# Side-chain replacements in a minibinder against a Bradyrhizobium transcriptional regulator

The target was a transcriptional regulator from Bradyrhizobium, with this sequence: MLAQRLSRNLTDEERMIAYIEAAGASGIAAYEIANKGKIARDRVAVIGEMFENMGMIRSALVRTSDRGRKGTRYFMSKYGEPMIGEGGRLIPA

The starting design was this 73-residue minibinder: SMSLLMRFVEEAIEKGVKQGKYEPVLEQAKSMIKSEKQREEVLGVLKRVKARAPPKYKKGIELLEENIEKLSQ

Computed backbone of the complex, before any changes:
């Protein structure tokens, strides 16, 4: 477990990749990362784009509720391309 | 010990080398260097990737090592 490493003065990048890795196949939404890590939403987006450009993660727009707007969700690349249904919901692998 | 982040960075660089497209990945990795410790970690990653790389890519990786060594100056 990485709990002790996360409690040290880690960078936003180090914390963010740890959150995405820990989220497994379900992934983690950008707003959840921002809240959990106390990272501004636009900085989460910048870091997410960087990780995706490197091929470390993938992103998808995923609806979190029936009436909600789609939000960015991040997944480690090892889980493949996320599948999104007609309603904008994540399809379980 | 190497951080979780740097393990994923190493995998990304190695994949880029195998695809012949490592330069964009390395530019992103360079942008992550905020400290002398991180610079040393990235150089360590490059040395390991170079040791395993096909011969035709080793010179390109050496040039990238030189570029990153200059960042401290």
């Amino acid at each position: 477990m990485l709990a002790q490493r996360l409690s040290r003065n880690l960078t936003d990048e180090e914390r963010m990749i740890a959150y995405i890795e820990a989220a497994g196949a379900s992934g983690i939404a950008a707003y959840e990362i921002a809240n959990k890590g106390k990272i501004a939403r636009d900085r989460v987006a910048v870091i997410g784009e960087m990780f995706e450009n490197m091929g470390m993660i993938r992103s998808a727009l995923v609806r979190t509720s029936d009436r909600g707007r789609k939000g960015t969700r991040y997944f480690m690349s090892k889980y493949g391309e996320p599948m999104i249904g007609e309603g904008g919901r994540l399809i379980p692998a | 010990s190497m951080s979780l982040l740097m393990r994923f960075v190493e995998e990304a660089i190695e994949k880029g080398v195998k695809q012949g497209k490592y330069e964009p990945v390395l530019e992103q990795a360079k942008s992550m260097i905020k400290s002398e410790k991180q610079r040393e970690e990235v150089l360590g990653v490059l040395k390991r990737v170079k040791a395993r790389a096909p011969p035709k890519y080793k010179k390109g990786i050496e040039l990238l090592e030189e570029n990153i060594e200059k960042l401290s100056q």

All structures and binding effects here were computed, not measured, and they may be mistaken.

## Trial 1: F8L/A29L/M32L

The predicted effect of F8L/A29L/M32L on binding was favorable. In the binder's first helix, Phe8 had rested against target Ile17, Glu21, Met56 and Met76, and Leu8 kept all but Glu21. In the second helix, Leu32 held on to target Met50 but gave up Met54, which position 29 only grazed, before and after.

Nearby, binder Leu4 traded target Ala18 for Ile17, Val9 traded Met54 for Met56, Leu5 gained Met56, and Gln28 lost Met50. Leucine may have suited this greasy, methionine-rich surface, but no single replacement could take the credit. The triple variant became the parent, the design on which the next trial was built.

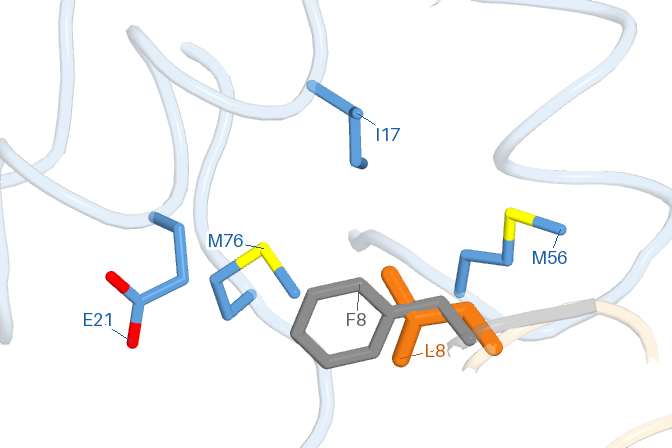
F8L near target Ile17, Glu21, Met56 and Met76, with the old side chain gray, the new one orange and target residues blue. Dashes in these pictures mark polar contacts in a single prediction; the text goes by what most predictions agree on, which may be fewer bonds.

## Trial 2: L8K/Q28L/K59E

What L8K/Q28L/K59E produced was much weaker predicted binding, with no reliable placement on the target. In the parent, Leu8 had occupied a nonpolar patch, Gln28 had touched target Met54 and hydrogen-bonded to the backbone of target Asn53, and Lys59 had made no lasting contact. Burying a charge or losing that bond could each have hurt. The parent stayed.

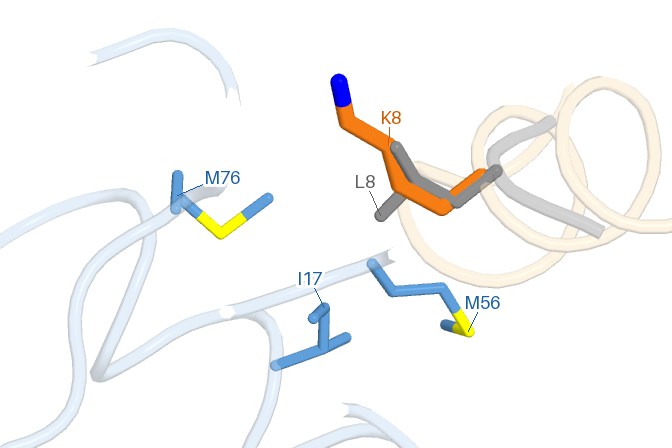
L8K with target Ile17, Met56 and Met76.

## Trial 3: V9Y

Against the parent, V9Y was predicted to bind far more weakly. Binder Val9 had leaned on target Met56, and the tyrosine variant gave no trustworthy complex. Perhaps the large ring did not fit the available space. Valine was kept.

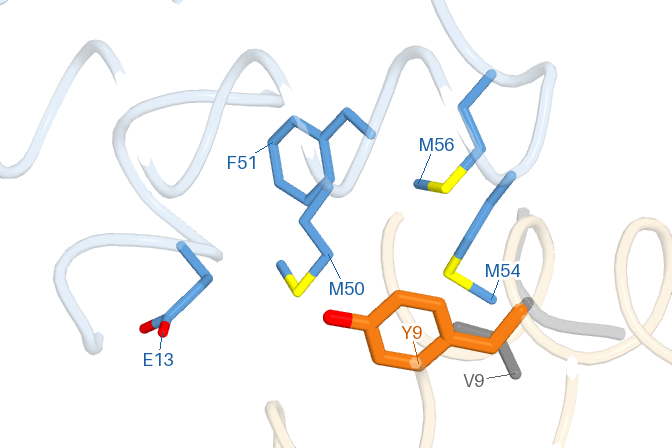
V9Y with target Glu13, Met50, Phe51, Met54 and Met56.

## Trial 4: L32A

Under L32A, the modelled interface became much weaker. Binder Leu32 had pressed against target Met50, as methionine had before it, whereas alanine left the binding arrangement uncertain. A methyl group was probably too short to cover that surface, and leucine remained.

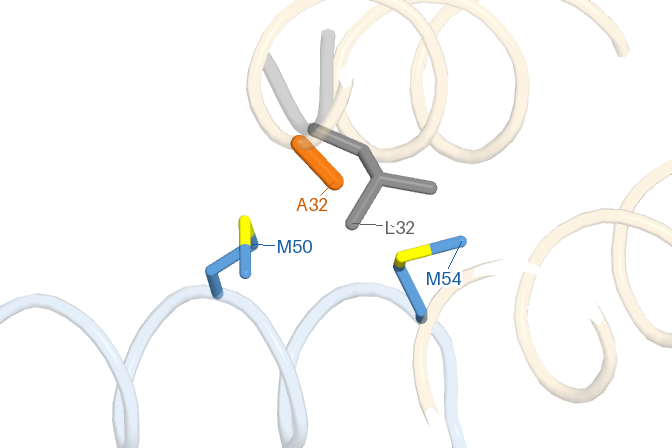
L32A laid onto the earlier design's pose, with target Met50 and Met54.

## Trial 5: L8R/A12V/Q28L

The computed effect of L8R/A12V/Q28L on binding was severely detrimental, and no dependable pose emerged. Arginine brought charge to where binder Leu8 had met target Ile17, Met56 and Met76. Valine added bulk where Ala12 had brushed target Met54, and leucine removed the amide of Gln28, which had bonded to target Asn53. Any of these might have contributed, and none was kept.

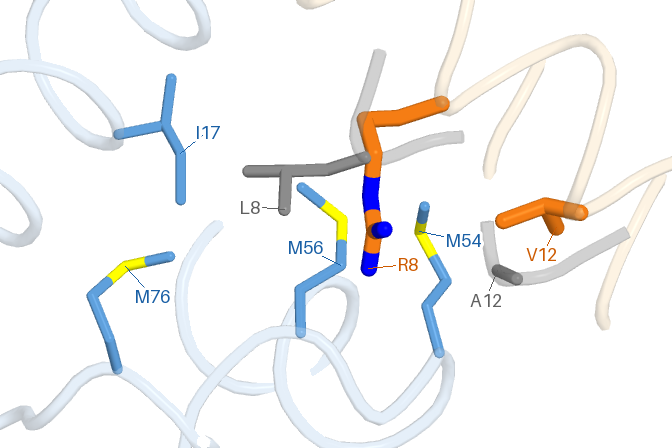
L8R/A12V with target Ile17, Met54, Met56 and Met76.

## Trial 6: V9K

V9K produced far weaker predicted binding. Binder Val9 had offered target Met56 a compact, nonpolar partner, and with lysine the binder could not be placed with confidence. Taken with the tyrosine result, this suggested a site poorly suited to large or charged side chains. The parent was unchanged.

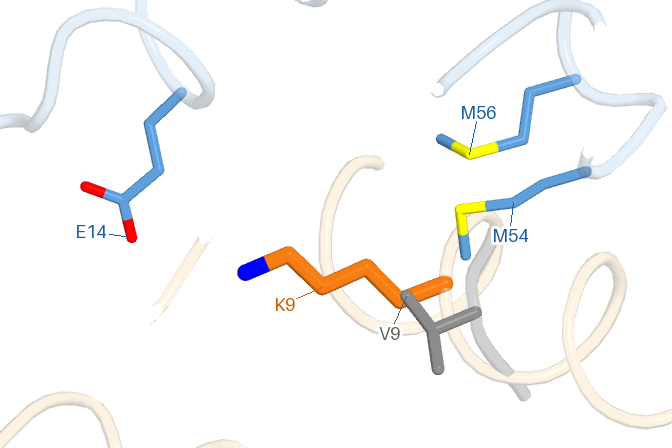
V9K with target Glu14, Met54 and Met56.

## Trial 7: Q73I

Compared with the parent, Q73I came out stronger in predicted binding. This was the binder's last residue, and neither glutamine nor isoleucine consistently touched the target, so the contacts did not explain the gain. Q73I was carried forward.

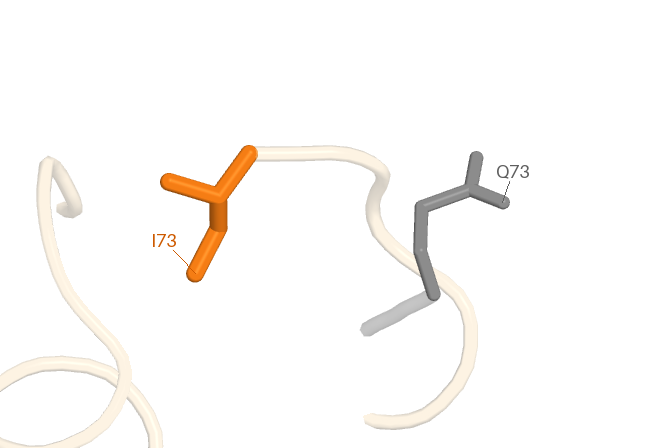
Q73I, with the old binder laid onto the new pose and no target residue near enough to draw.

## Trial 8: L8R

Under L8R, the interface was predicted to become much weaker, and no convincing complex formed. This time arginine came alone, so removing binder Leu8 in its favor was enough to do the damage. Target Ile17, Met56 and Met76 presumably could not compensate a charged group for the water it would have to shed. Leucine stayed.

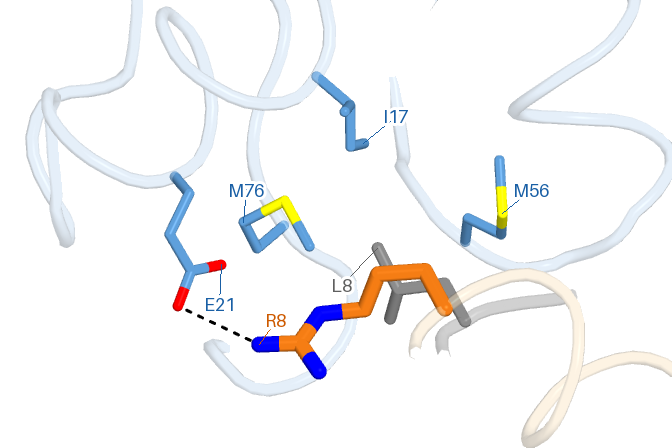
L8R with target Ile17, Glu21, Met56 and Met76.

## Trial 9: L29F

The effect of L29F on modelled binding was strongly detrimental. Binder Leu29 had only skimmed target Met54, yet phenylalanine left the pose unresolved. So slight a contact explained little, though the ring might have disturbed the binder's own packing. The replacement was dropped.

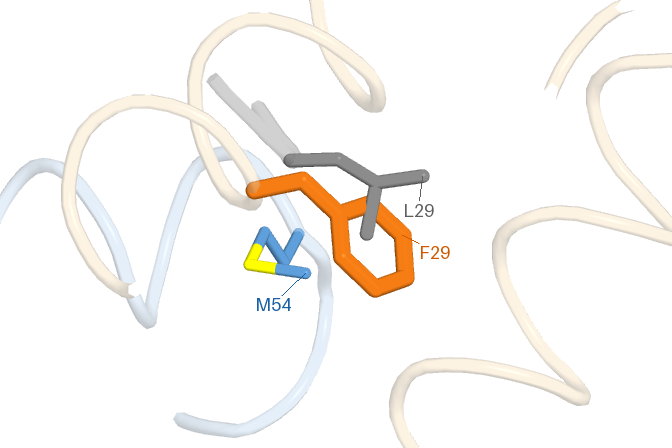
L29F laid onto the earlier design's pose, with target Met54.

## Trial 10: S31K

What S31K produced was tighter predicted binding. Like serine, binder Lys31 made only glancing contact with target Met50. The differences lay elsewhere: binder Val9 regained target Met54, and binder Gln28 exchanged its hydrogen bond to target Asn53 for packing against that residue. The benefit may therefore have been indirect. S31K joined the parent.

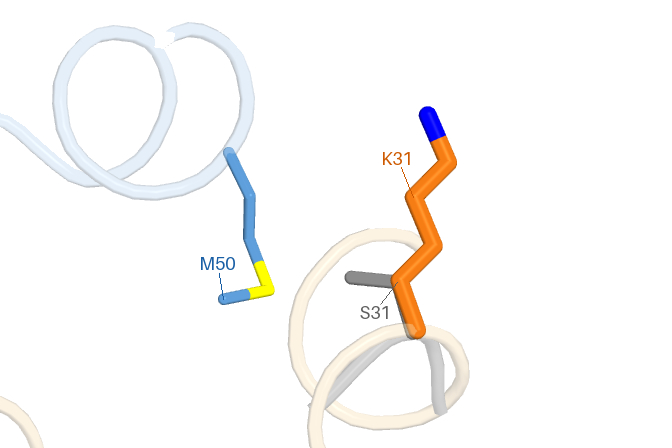
S31K with target Met50.

## Trial 11: K34S

Set against the parent, K34S was weaker in computed binding. From a binder loop, Lys34 had formed a salt bridge with target Glu13 while lying near the positive target Arg43. Serine made no stable contact, which suggested that the bridge had been worth more than the repulsion cost. Lysine was retained.

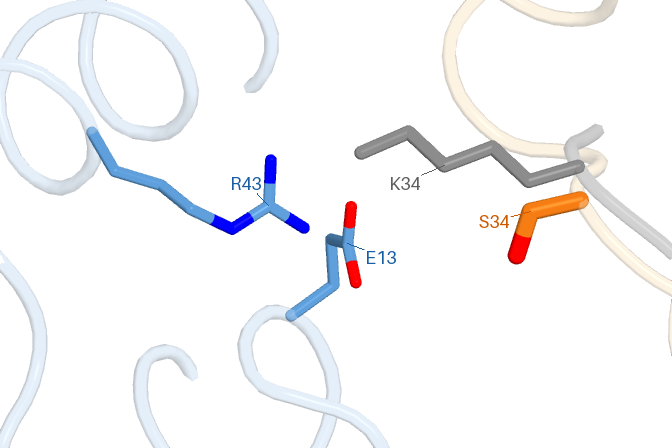
K34S with target Glu13 and Arg43.

## Trial 12: G16L

Under G16L, the predicted interface became neither clearly stronger nor weaker. Binder Leu16 reached target Met54, which glycine had not, and binder Leu4 picked up target Ala18. However, binder Leu5 and Leu8 lost target Met56, and Val9 lost Met54. Gains and losses apparently cancelled, and the parent kept glycine.

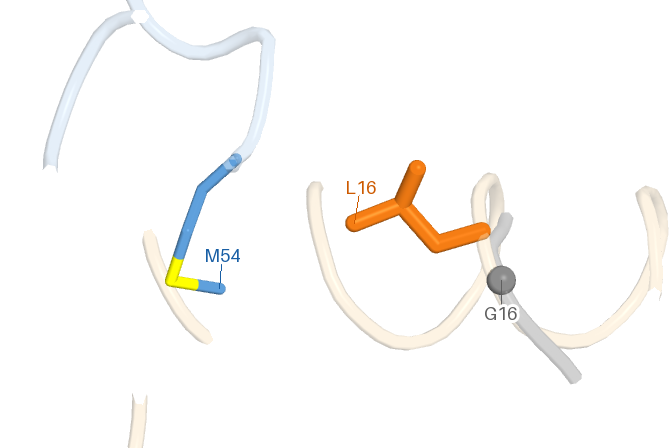
G16L with target Met54.

## Trial 13: A12P

The predicted effect of A12P on binding was highly detrimental. Binder Ala12 by now sat against target Met54, and proline touched both Met54 and Met56. Meanwhile, binder Leu4, Leu5 and Gln28 lost target Ile17, Met56 and Asn53, respectively. Proline cannot donate a helical backbone hydrogen bond, so it probably distorted the first helix. Alanine stayed.

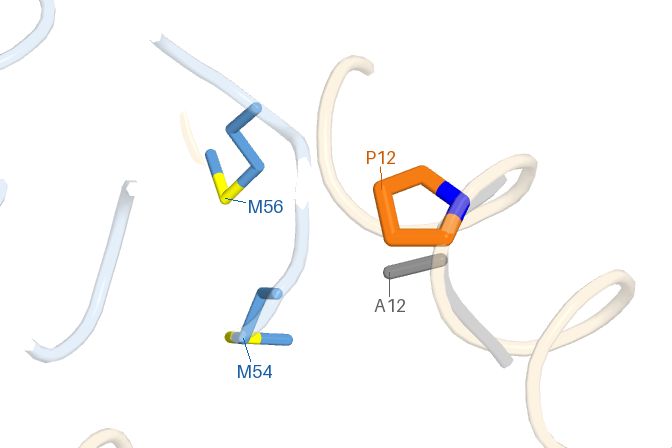
A12P with target Met54 and Met56.

## Trial 14: L4V

L4V produced much weaker binding in the prediction. Binder Leu4 had spanned target Ile17 and Glu21, while valine reached only Glu21. The shorter side chain likely sacrificed useful nonpolar contact, and valine is also less at home in helices. It was not adopted.

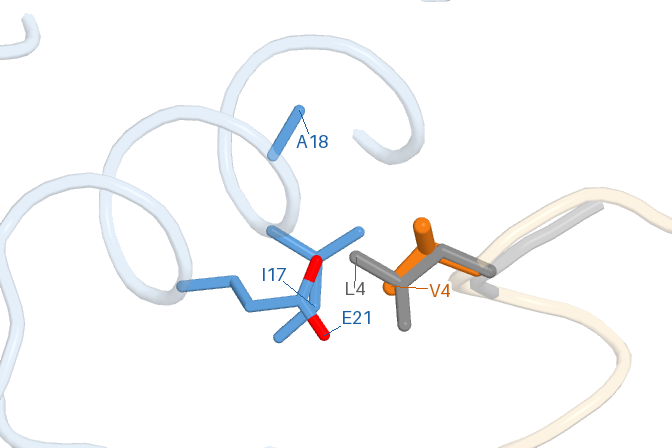
L4V with target Ile17, Ala18 and Glu21.

## Trial 15: S3K

Relative to the parent, S3K was expected to bind more weakly. Binder Ser3, in a loop, had lightly touched target Glu14. Despite its opposite charge, lysine formed no lasting contact with that glutamate or any other target residue. These small changes left the decline unexplained, and serine remained.

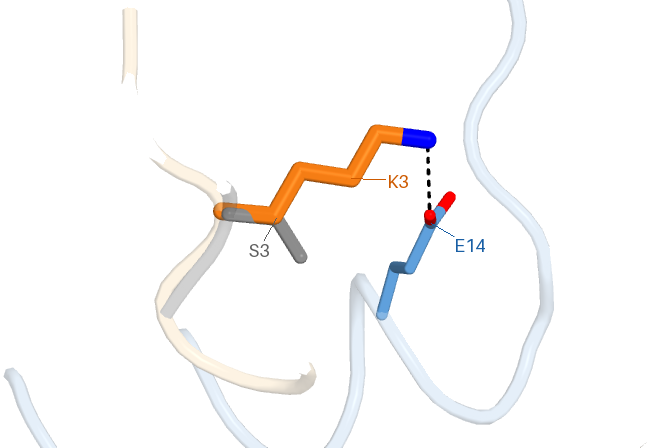
S3K with target Glu14.

## Trial 16: L4M

Under L4M, the computed interface became weaker. Binder Met4 kept target Ile17 and Glu21 and even added Ala18, so reach alone was not enough. Leucine perhaps offered the length that valine lacked without the flexibility of methionine, and it was kept.

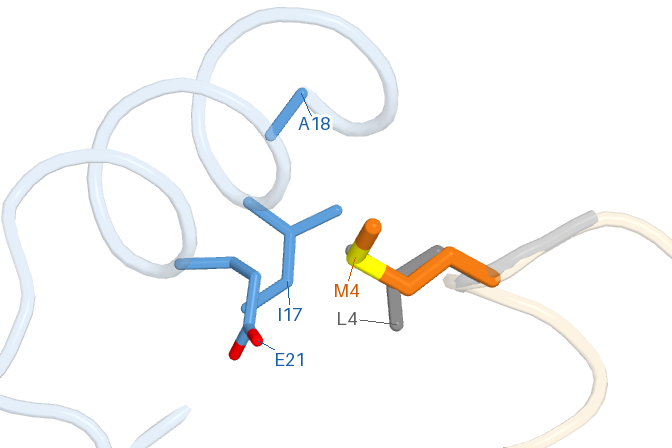
L4M with target Ile17, Ala18 and Glu21.

## Trial 17: L29F

On the parent that now carried Lys31, the predicted effect of L29F on binding was again very detrimental. This time there was a pose to inspect: binder Phe29 settled against target Met54, which leucine had scarcely reached, and binder Lys31 gained target Met50, while Val9 lost Met54. The ring may have crowded its neighbors, although the contacts hardly accounted for so large a drop. The parent stood.

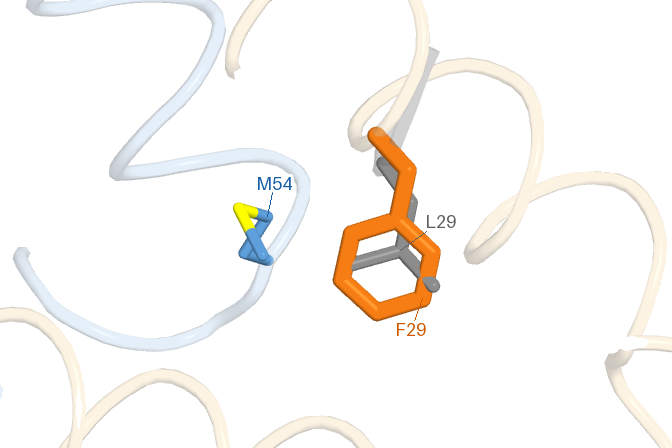
L29F with target Met54.

## The final design and what this target wants

The best design carried F8L/A29L/S31K/M32L/Q73I. It was predicted to bind far better than the start, with a confidently modelled interface.

Its sequence was: SMSLLMRLVEEAIEKGVKQGKYEPVLEQLKKLIKSEKQREEVLGVLKRVKARAPPKYKKGIELLEENIEKLSI

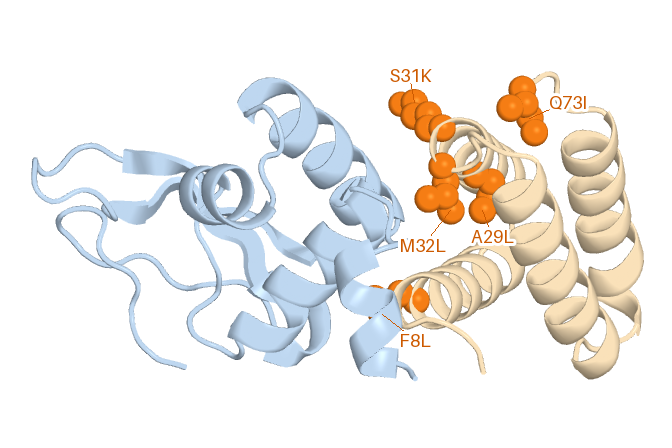
The whole final complex, with the target pale blue, the binder pale orange and side chains that differ from the start as orange spheres.

The predictions favored aliphatic side chains of closely matched size over the target's Ile17, Phe51 and cluster of methionines. On the binder's first helix, that meant Leu4 against target Ile17 and Glu21, Leu8 against Ile17, Met56 and Met76, compact Val9 against Met54 and Met56, and Ala12 against Met54. Binder Leu5 also lay across this surface, though it was never varied.

On the second helix, the favored design had Leu32 covering target Met50 and Gln28, never replaced alone, beside target Asn53 and Met54. In the following loop, the predictions preferred a positive Lys34 paired with target Glu13. Binder Lys31 and Ile73 helped with little or no direct contact.

The choices to avoid, by these predictions, were positive charge at binder positions 8 and 9, aromatic bulk at 9 and 29, shorter side chains at 4 and 32, methionine at 4, lysine at 3 and proline at 12. An added contact did not by itself improve predicted binding, so each had to be weighed against the packing it disturbed.